# Mutating a nanobody against an arsenical resistance operon repressor

Our target is the arsenical resistance operon repressor from Gammaproteobacteria: MSLLPLQLFKNLADETRLGIVLLLKARGELCVCDLCTALAQSQPKISRHLAMLRESGLLRDRKQGKWVHYRLSPQMPAWAAQVIEQAWLSQQDDVRLMISRLTDGPGCR

Here is our starting nanobody, numbered sequentially along the chain: QLQLVESGGGLVQAGGSMRLSCAASRNIENYLVGWHRQAPGKQRELVAKIIDDITYYADSVKGRFTISRDNTKNTVYLQMNSLKVEDTAVYYCAAREISREPVYWGQGTQVTVSS

Here is the predicted structure of the unmutated complex.
């Protein structure tokens, strides 16, 4: 299925899903634990939103040991990547704040 | 264990409309629910799927089919408009809890579109 604008905008019309997408834009790849920490949200909530984004084709996952890592899909069309980039540019301070919650602690590594 | 029962299939003339229903034995609010179809001699293919209010459609049915859900009735619908002979198939309802196995399937309902 091709990614359509309505699908993208419906996915991004949620604070948690938008936060996940912007964090992945900024960092490239993160695991569930990092996303929970950065967004200050429970793992069940984060995992549900990750599943929704994956089913939309916006994320890819991969297993590394016992952890699942997520990244923005490399198959994302250029127009969708540009929408995400513009949203990220408008939210850089908020994204930096979320990233600052990540420490050198155990995380997913 | 989740049970799914499809209904609403039957015979319809090309250009007509039909609505399929998939009744679940319990709450499906946290499930990805989809409709698949299998025409004779063909592989089963995804037709539409829904999670929350986000819907997805195969290119072959976009603009003609609409998936929707009613969580108070634990039911997912497939409204099929502008039906074509090539839409003839057994239609199956499938549901999967997000990020989990297994997938639960109904037994299917036949849709036959005559010219």
């Amino acid at each position: 299925m091709s990614l359509l604008p309505l699908q993208l905008f419906k996915n991004l019309a949620d604070e948690t899903r938008l936060g996940i997408v912007l964090l992945l834009k900024a960092r490239g790849e993160l695991c569930v634990c990092d996303l929970c920490t950065a967004l200050a949200q429970s793992q069940p909530k984060i995992s549900r939103h990750l599943a929704m984004l994956r089913e939309s084709g916006l994320l890819r996952d991969r297993k590394q040991g016992k952890w699942v890592h997520y990244r923005l899909s490399p198959q994302m069309p250029a127009w969708a990547a540009q929408v995400i980039e513009q949203a990220w540019l408008s939210q850089q301070d908020d994204v930096r704040l979320m990233i600052s919650r990540l420490t050198d602690g155990p995380g997913c590594r | 264990q989740l049970q799914l029962v499809e209904s609403g299939g039957g015979l319809v003339q090309a250009g007509g409309s039909m609505r399929l229903s998939c009744a679940a034995s319990r709450n499906i609010e946290n499930y990805l629910v989809g409709w698949h179809r299998q025409a004779p001699g063909k592989q089963r293919e995804l037709v539409a799927k829904i999670i929350d209010d986000i819907t997805y459609y195969a290119d072959s049915v976009k603009g003609r089919f609409t998936i929707s859900r009613d969580n108070t009735k634990n039911t997912v619908y497939l409204q099929m408009n502008s039906l074509k002979v090539e839409d003839t198939a057994v239609y199956y309802c499938a549901a999967r809890e997000i990020s989990r196995e297994p997938v639960y399937w109904g037994q299917g309902t036949q849709v036959t579109v005559s010219s």

Every structure and outcome we discuss is computed rather than measured, so real binding may differ.

## Ile54→Arg and Tyr57→Phe

We begin in the nanobody's CDR2 loop with Ile54→Arg and Tyr57→Phe, and this mutant underperforms the starting design in silico. One mutation adds a positive charge and the other removes a hydroxyl. Neither design is placed reliably on the target, so contacts cannot tell us why. The starting design remains our incumbent, the best so far.

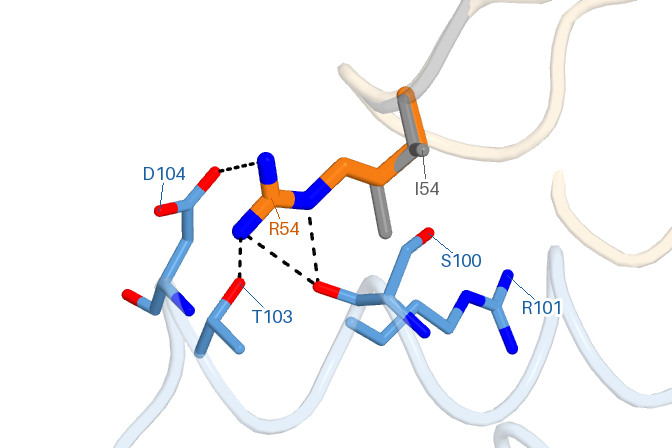
Ile54→Arg near target Ser100, Arg101, Thr103 and Asp104, with the old binder laid onto the new pose, the old side chain gray, the new one orange and target residues blue. Each close-up shows one of several predicted models, with close polar atoms joined by dashes; the description keeps to bonds found in a majority of the models.

## Asp53→Asn and Tyr56→Met

Staying in CDR2, we pair Asp53→Asn with Tyr56→Met and get a predicted loss. A negative charge disappears, and an aromatic ring becomes a flexible chain. Again we have no trustworthy interface to interpret, and we keep neither mutation.

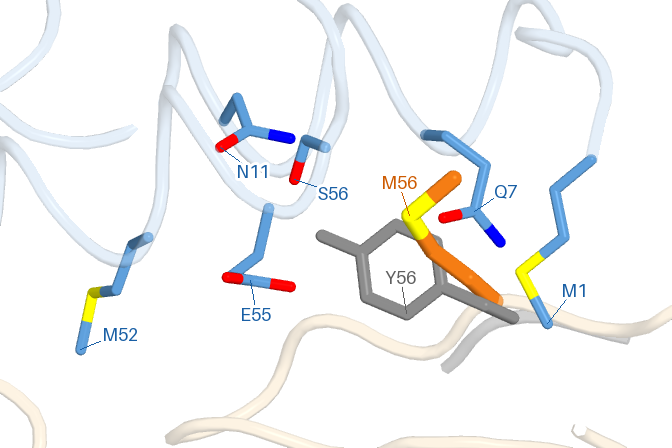
Tyr56→Met with target Met1, Gln7, Asn11 and Ser56.

## Asn30→Asp

Now take Asn30→Asp, in CDR1. The modelled interaction gets much stronger. Where the placement was uncertain, we now have a defined complex, with the binder's Asp30 forming a salt bridge to target Arg48. Asparagine and aspartate are almost the same size, so the new negative charge is the likely cause, anchoring the loop against the positive arginine. This mutant becomes the incumbent.

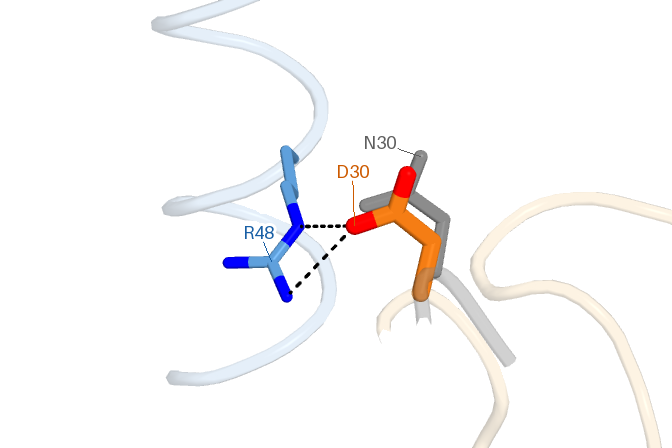
Asn30→Asp beside target Arg48.

## Tyr56→His

Back in CDR2, Tyr56→His is predicted to destabilize the complex. The tyrosine rests against the target's Met1, Gln7 and Ser56, whereas histidine only grazes Gln7. The smaller, more polar ring probably cannot cover the same surface, and Tyr56 stays in the binder.

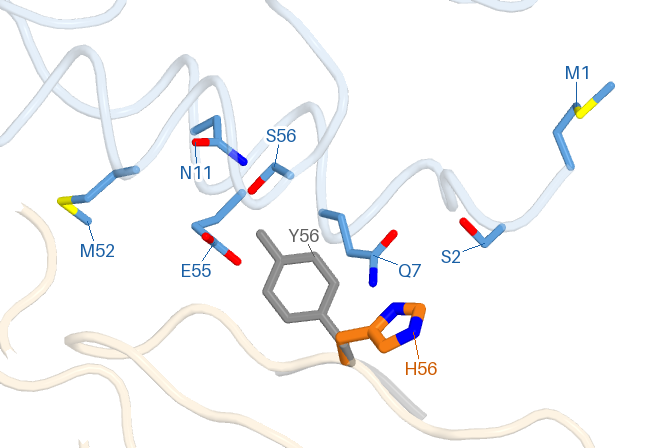
Tyr56→His among target Met1, Gln7, Asn11 and Ser56.

## Thr55→Pro

One position earlier, Thr55→Pro scores above the incumbent. Both residues make a backbone hydrogen bond to target Gln7, so we look to their neighbours. The binder's Lys49 now meets target Met1 and hydrogen-bonds to the backbone of target Glu55, which also gains contact with binder Ile51. Replacing threonine may let the loop settle more snugly. We carry Pro55 forward.

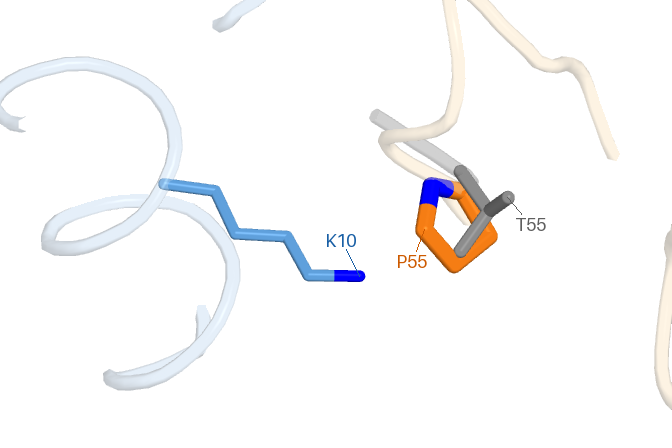
Thr55→Pro near target Lys10.

## Ile51→Leu and Asp52→Glu

What about two conservative CDR2 mutations, Ile51→Leu and Asp52→Glu? Together they score below the incumbent. Leucine, like isoleucine, lies against target Met52 and Glu55. Glutamate, like aspartate, forms a salt bridge to target Arg48 and touches Met52. The contacts do not explain the loss, and this mutant alone cannot assign the blame. We set it aside.

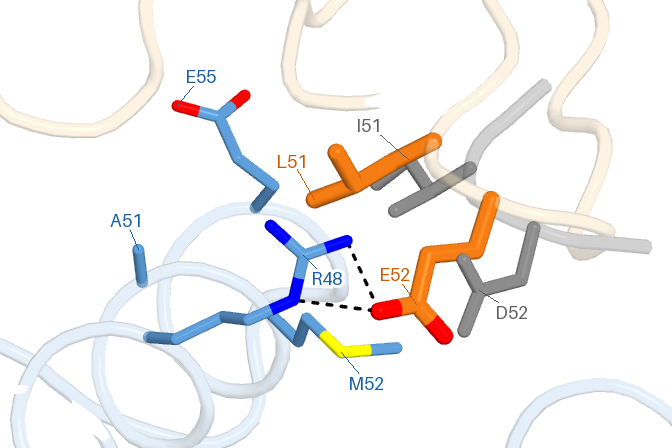
Ile51→Leu and Asp52→Glu with target Arg48, Ala51, Met52 and Glu55.

## Asp52→Tyr and Ile54→Thr

With Asp52→Tyr and Ile54→Thr, we see a large predicted loss, and the binder no longer has a reliable placement. In the incumbent, which we keep, Asp52 pairs with target Arg48 and Ile54 leans on target Lys10 and Asn11. Removing an acid and shrinking a hydrophobic side chain could each hurt, but we cannot separate their effects.

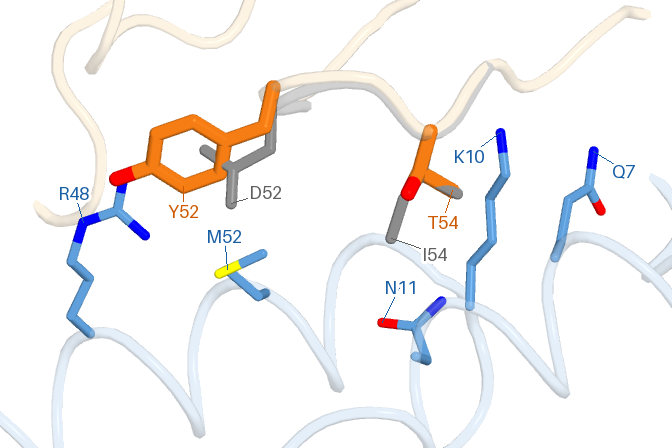
Asp52→Tyr and Ile54→Thr, laid onto the earlier design's pose, with target Gln7, Lys10, Asn11, Arg48 and Met52.

## Asp53→Tyr

The CDR2 mutant Asp53→Tyr underperforms in silico. Aspartate hardly reaches target Lys10, while tyrosine lies against it. Binder Tyr56 also gains a hydrogen bond to target Ser56, and binder Ile98 reaches target Glu55. These additions leave the loss unexplained, a reminder that extra contacts need not improve a design. The incumbent stands.

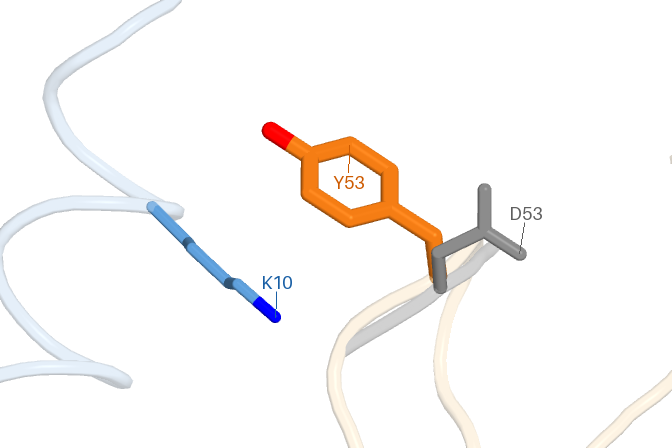
Asp53→Tyr beside target Lys10.

## Ile98→Val

Moving to CDR3, Ile98→Val scores about level with the incumbent. Valine is one carbon smaller but still sits against target Ala51. Elsewhere, binder Asp30 loses its salt bridge to target Arg48, and binder Ile51 parts from target Glu55. That these changes cost so little cautions us against leaning too hard on any single modelled contact. We retain isoleucine.

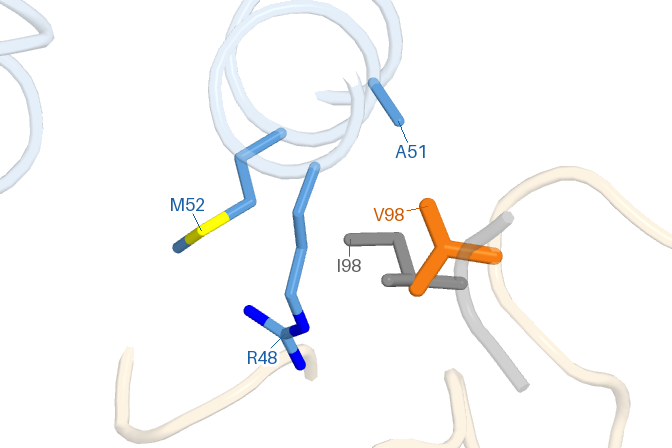
Ile98→Val with target Arg48, Ala51 and Met52.

## Asp52→Glu

Here is Asp52→Glu on its own, and it brings a predicted gain. The salt bridge to target Arg48 and the contact with target Met52 both persist, while binder Lys49 loses touch with target Met1. The longer acid may reach the arginine more comfortably, though the contacts do not establish that. Glu52 joins the incumbent.

Recall that this mutation, on the same background, underperforms when paired with Ile51→Leu. We can now point to leucine as the liability in that pair, perhaps because its branching fits the target's helix less well.

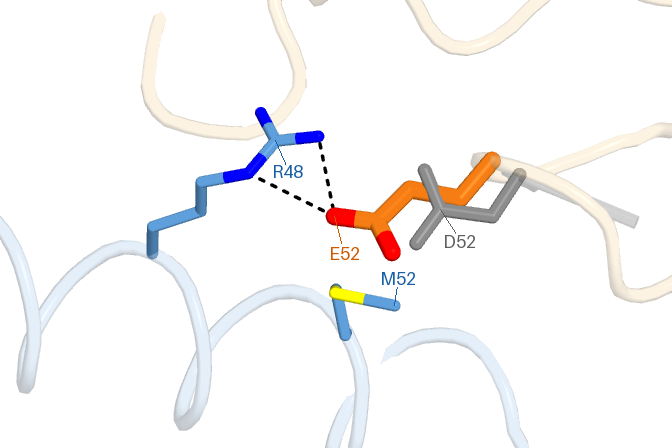
Asp52→Glu with target Arg48 and Met52.

## Asp30→Asn and Pro55→Ile

When we combine Asp30→Asn with Pro55→Ile, the modelled interaction gets much weaker, and the binder's position becomes uncertain. The incumbent's Asp30 holds target Arg48 through a salt bridge and a backbone hydrogen bond, while its Pro55 backbone bonds to target Gln7. Given what we have seen at position 30, the lost charge is a natural suspect, although isoleucine may contribute. We discard both mutations.

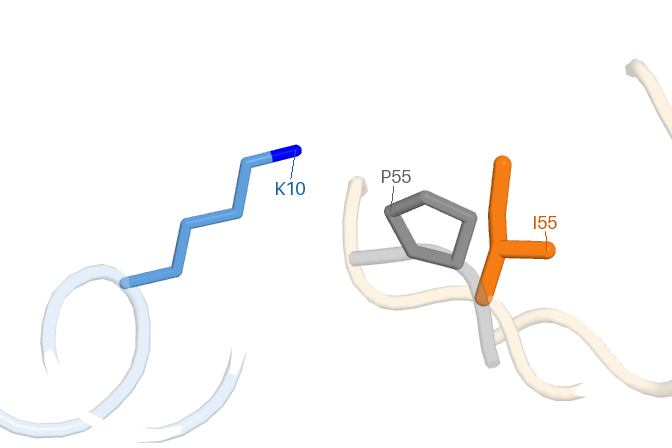
Pro55→Ile near target Lys10.

## Asp53→Thr

Asp53→Thr, in CDR2, scores below the incumbent. Either side chain only brushes target Lys10. Further off, binder Tyr56 gains contact with target Met1 and a hydrogen bond to target Ser56, while the framework's Lys62 leaves target Leu4. No clear cause emerges, but the predictions prefer aspartate here to both threonine and tyrosine, so it stays.

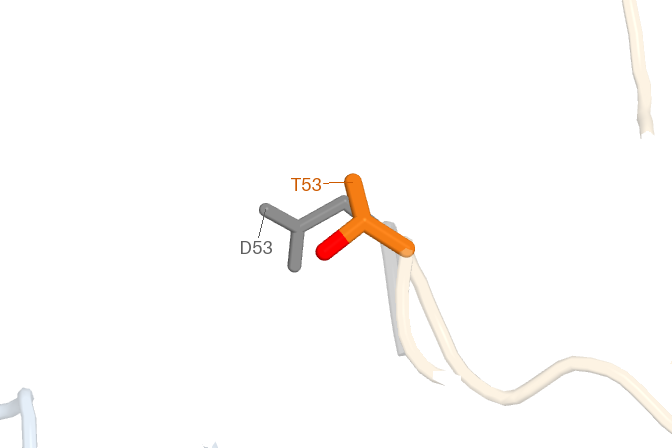
Asp53→Thr, with no target residue close enough to be drawn.

## Pro55→Gln

With Pro55→Gln, the predicted stability of the complex is essentially unchanged. Glutamine preserves the backbone hydrogen bond to target Gln7 and adds a hydrogen bond to target Lys10, which may merely replace bonds to water. So the proline ring seems dispensable, and its earlier gain may owe something to removing threonine. The incumbent keeps Pro55.

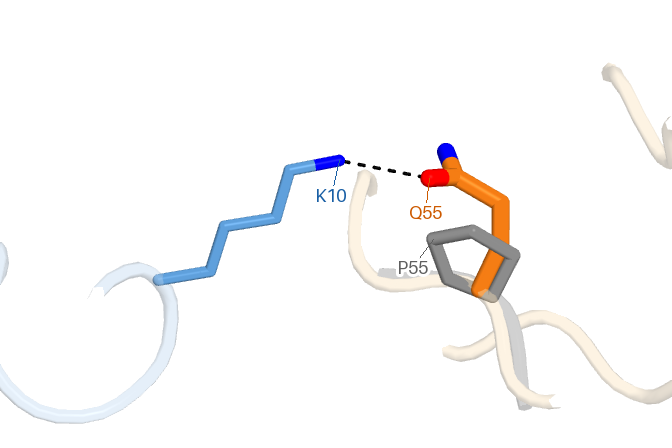
Pro55→Gln beside target Lys10.

## Ile98→Leu and Ser99→Tyr

In CDR3, Ile98→Leu and Ser99→Tyr are predicted to destabilize the complex severely, leaving no dependable pose. In the incumbent, Ile98 rests on target Ala51 and Ser99 just skims it. A bulky tyrosine might crowd that helix, or leucine might be the wrong shape for it. We cannot tell which, and we take neither.

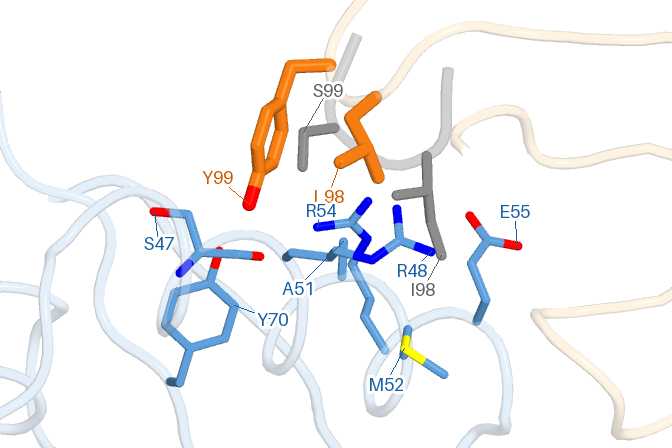
Ile98→Leu and Ser99→Tyr, laid onto the earlier design's pose, with target Ser47, Arg48, Ala51, Met52 and Glu55.

## Ala58→Pro

At the end of CDR2, Ala58→Pro scores far below the incumbent. Both residues make only glancing contact with target Met1. Binder Lys49 and Tyr56 gain contact with that methionine, Tyr56 hydrogen-bonds to target Ser56, and binder Lys62 loses target Leu4. These shifts hardly account for so large a loss. Proline restricts the backbone and removes its amide hydrogen, so it may strain the nanobody here. Alanine stays.

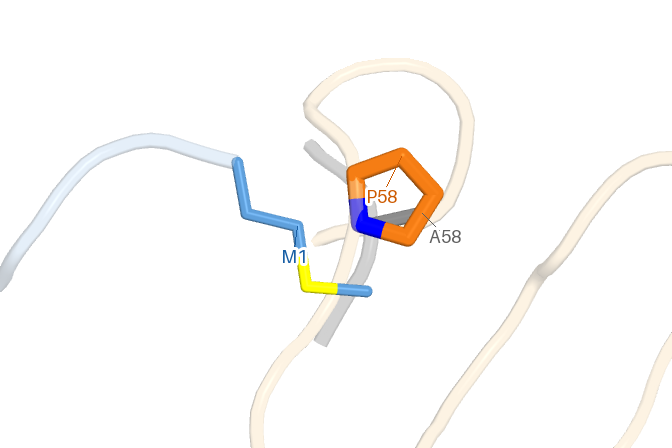
Ala58→Pro near target Met1.

## Leu32→Asn and Pro55→Lys

Pairing Leu32→Asn in CDR1 with Pro55→Lys in CDR2 gives a large predicted loss. Leucine's packing against target Glu55 gives way to a hydrogen bond. Lysine keeps the backbone bond to target Gln7, and binder Tyr56 picks up target Met1. The polar bond may be a poor substitute for nonpolar packing, or the new positive charge may be unwelcome near target Lys10. Neither mutation is tested alone, and neither is kept.

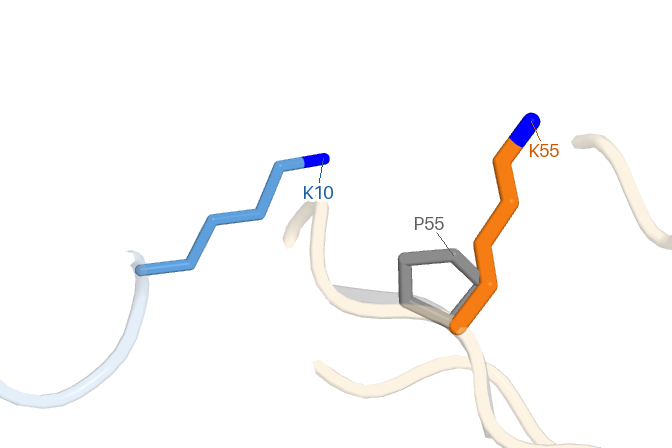
Pro55→Lys beside target Lys10.

## Tyr57→Ile and Ser99→Thr

Now consider Tyr57→Ile in CDR2 with Ser99→Thr in CDR3. This mutant outperforms the incumbent in silico. Tyrosine lightly touches target Met1 and Gln7, and isoleucine grazes only Met1. Where serine skims target Ala51, threonine settles against target Arg48, plausibly helped by its added methyl group.

Elsewhere, binder Lys49 regains target Met1, binder Asp59 hydrogen-bonds to the backbone of target Ser2, and binder Ile98 reaches target Glu55. The credit belongs to the pair, and both enter the incumbent.

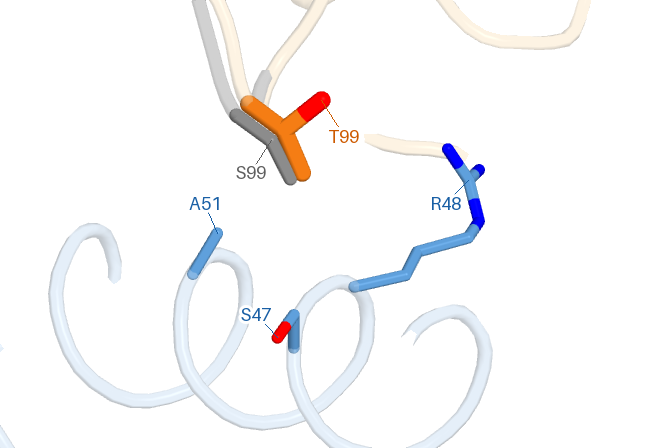
Ser99→Thr with target Ser47, Arg48 and Ala51.

## Asp53→Glu and Tyr56→Arg

With Asp53→Glu and Tyr56→Arg in CDR2, the modelled interaction becomes far weaker. Either acid makes a backbone hydrogen bond to target Lys10. Tyrosine lies against target Gln7 and Ser56 and hydrogen-bonds to Asn11. Arginine instead bonds to the backbones of target Met1, Glu55 and Ser56, while resting against Met1 and Ser56.

Meanwhile, binder Ile51, Ile54 and Ile98 lose contact with target Glu55, Gln7 and Arg48, respectively. The new polar bonds may come at the price of packing across the interface, though we cannot blame arginine alone. We keep the incumbent.

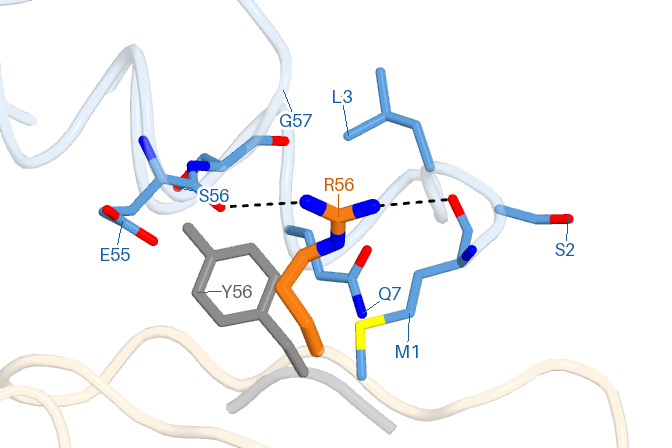
Tyr56→Arg among target Met1, Gln7, Glu55 and Ser56.

## What this target asks of a binder

Our best design carries Asn30→Asp, Asp52→Glu, Thr55→Pro, Tyr57→Ile and Ser99→Thr. It scores far above the starting nanobody, and its interface is predicted with confidence.

Here is its sequence: QLQLVESGGGLVQAGGSMRLSCAASRNIEDYLVGWHRQAPGKQRELVAKIIEDIPYIADSVKGRFTISRDNTKNTVYLQMNSLKVEDTAVYYCAAREITREPVYWGQGTQVTVSS

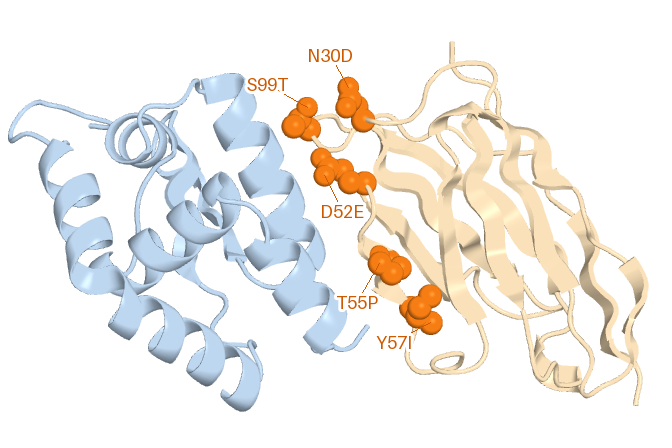
The whole final complex, with the target pale blue, the binder pale orange and side chains that differ from the start as orange spheres.

First, the predictions favor complementary charge. Binder Asp30 and Glu52 both form salt bridges to target Arg48. The acid at position 30 gives the only large gain from a single mutation, and at position 52 the longer acid is preferred. Along the same helix, target Glu55 pairs with binder Lys49 and Arg96, although no mutant tests those two.

Second, they favor well-fitted packing around those charges. Binder Leu32, Ile51, Ile98 and Thr99 cover the helical face formed by target Arg48, Ala51, Met52 and Glu55. Isoleucine is preferred to leucine at binder position 51, while valine serves about as well at 98.

Third, they favor a close fit along the target's N-terminal region. The binder's hydrophobic Ile54 and aromatic Tyr56 meet the helix bearing target Gln7, Lys10 and Asn11. Binder positions 53 and 55 contribute backbone hydrogen bonds, with aspartate preferred at 53 and proline or glutamine at 55. Framework residues Leu46, Asp59 and Lys62 meet target Met1, Ser2 and Leu4, respectively.

As for what to avoid in the binder, the predictions argue against proline at 58, histidine at 56, and tyrosine or threonine at 53. Less directly, the paired mutants warn against removing the acids facing target Arg48, making positions 32 or 54 polar, or placing arginine at 56 or a bulky ring at 99. Throughout, they favor preserving matched charges and close packing over simply adding hydrogen bonds.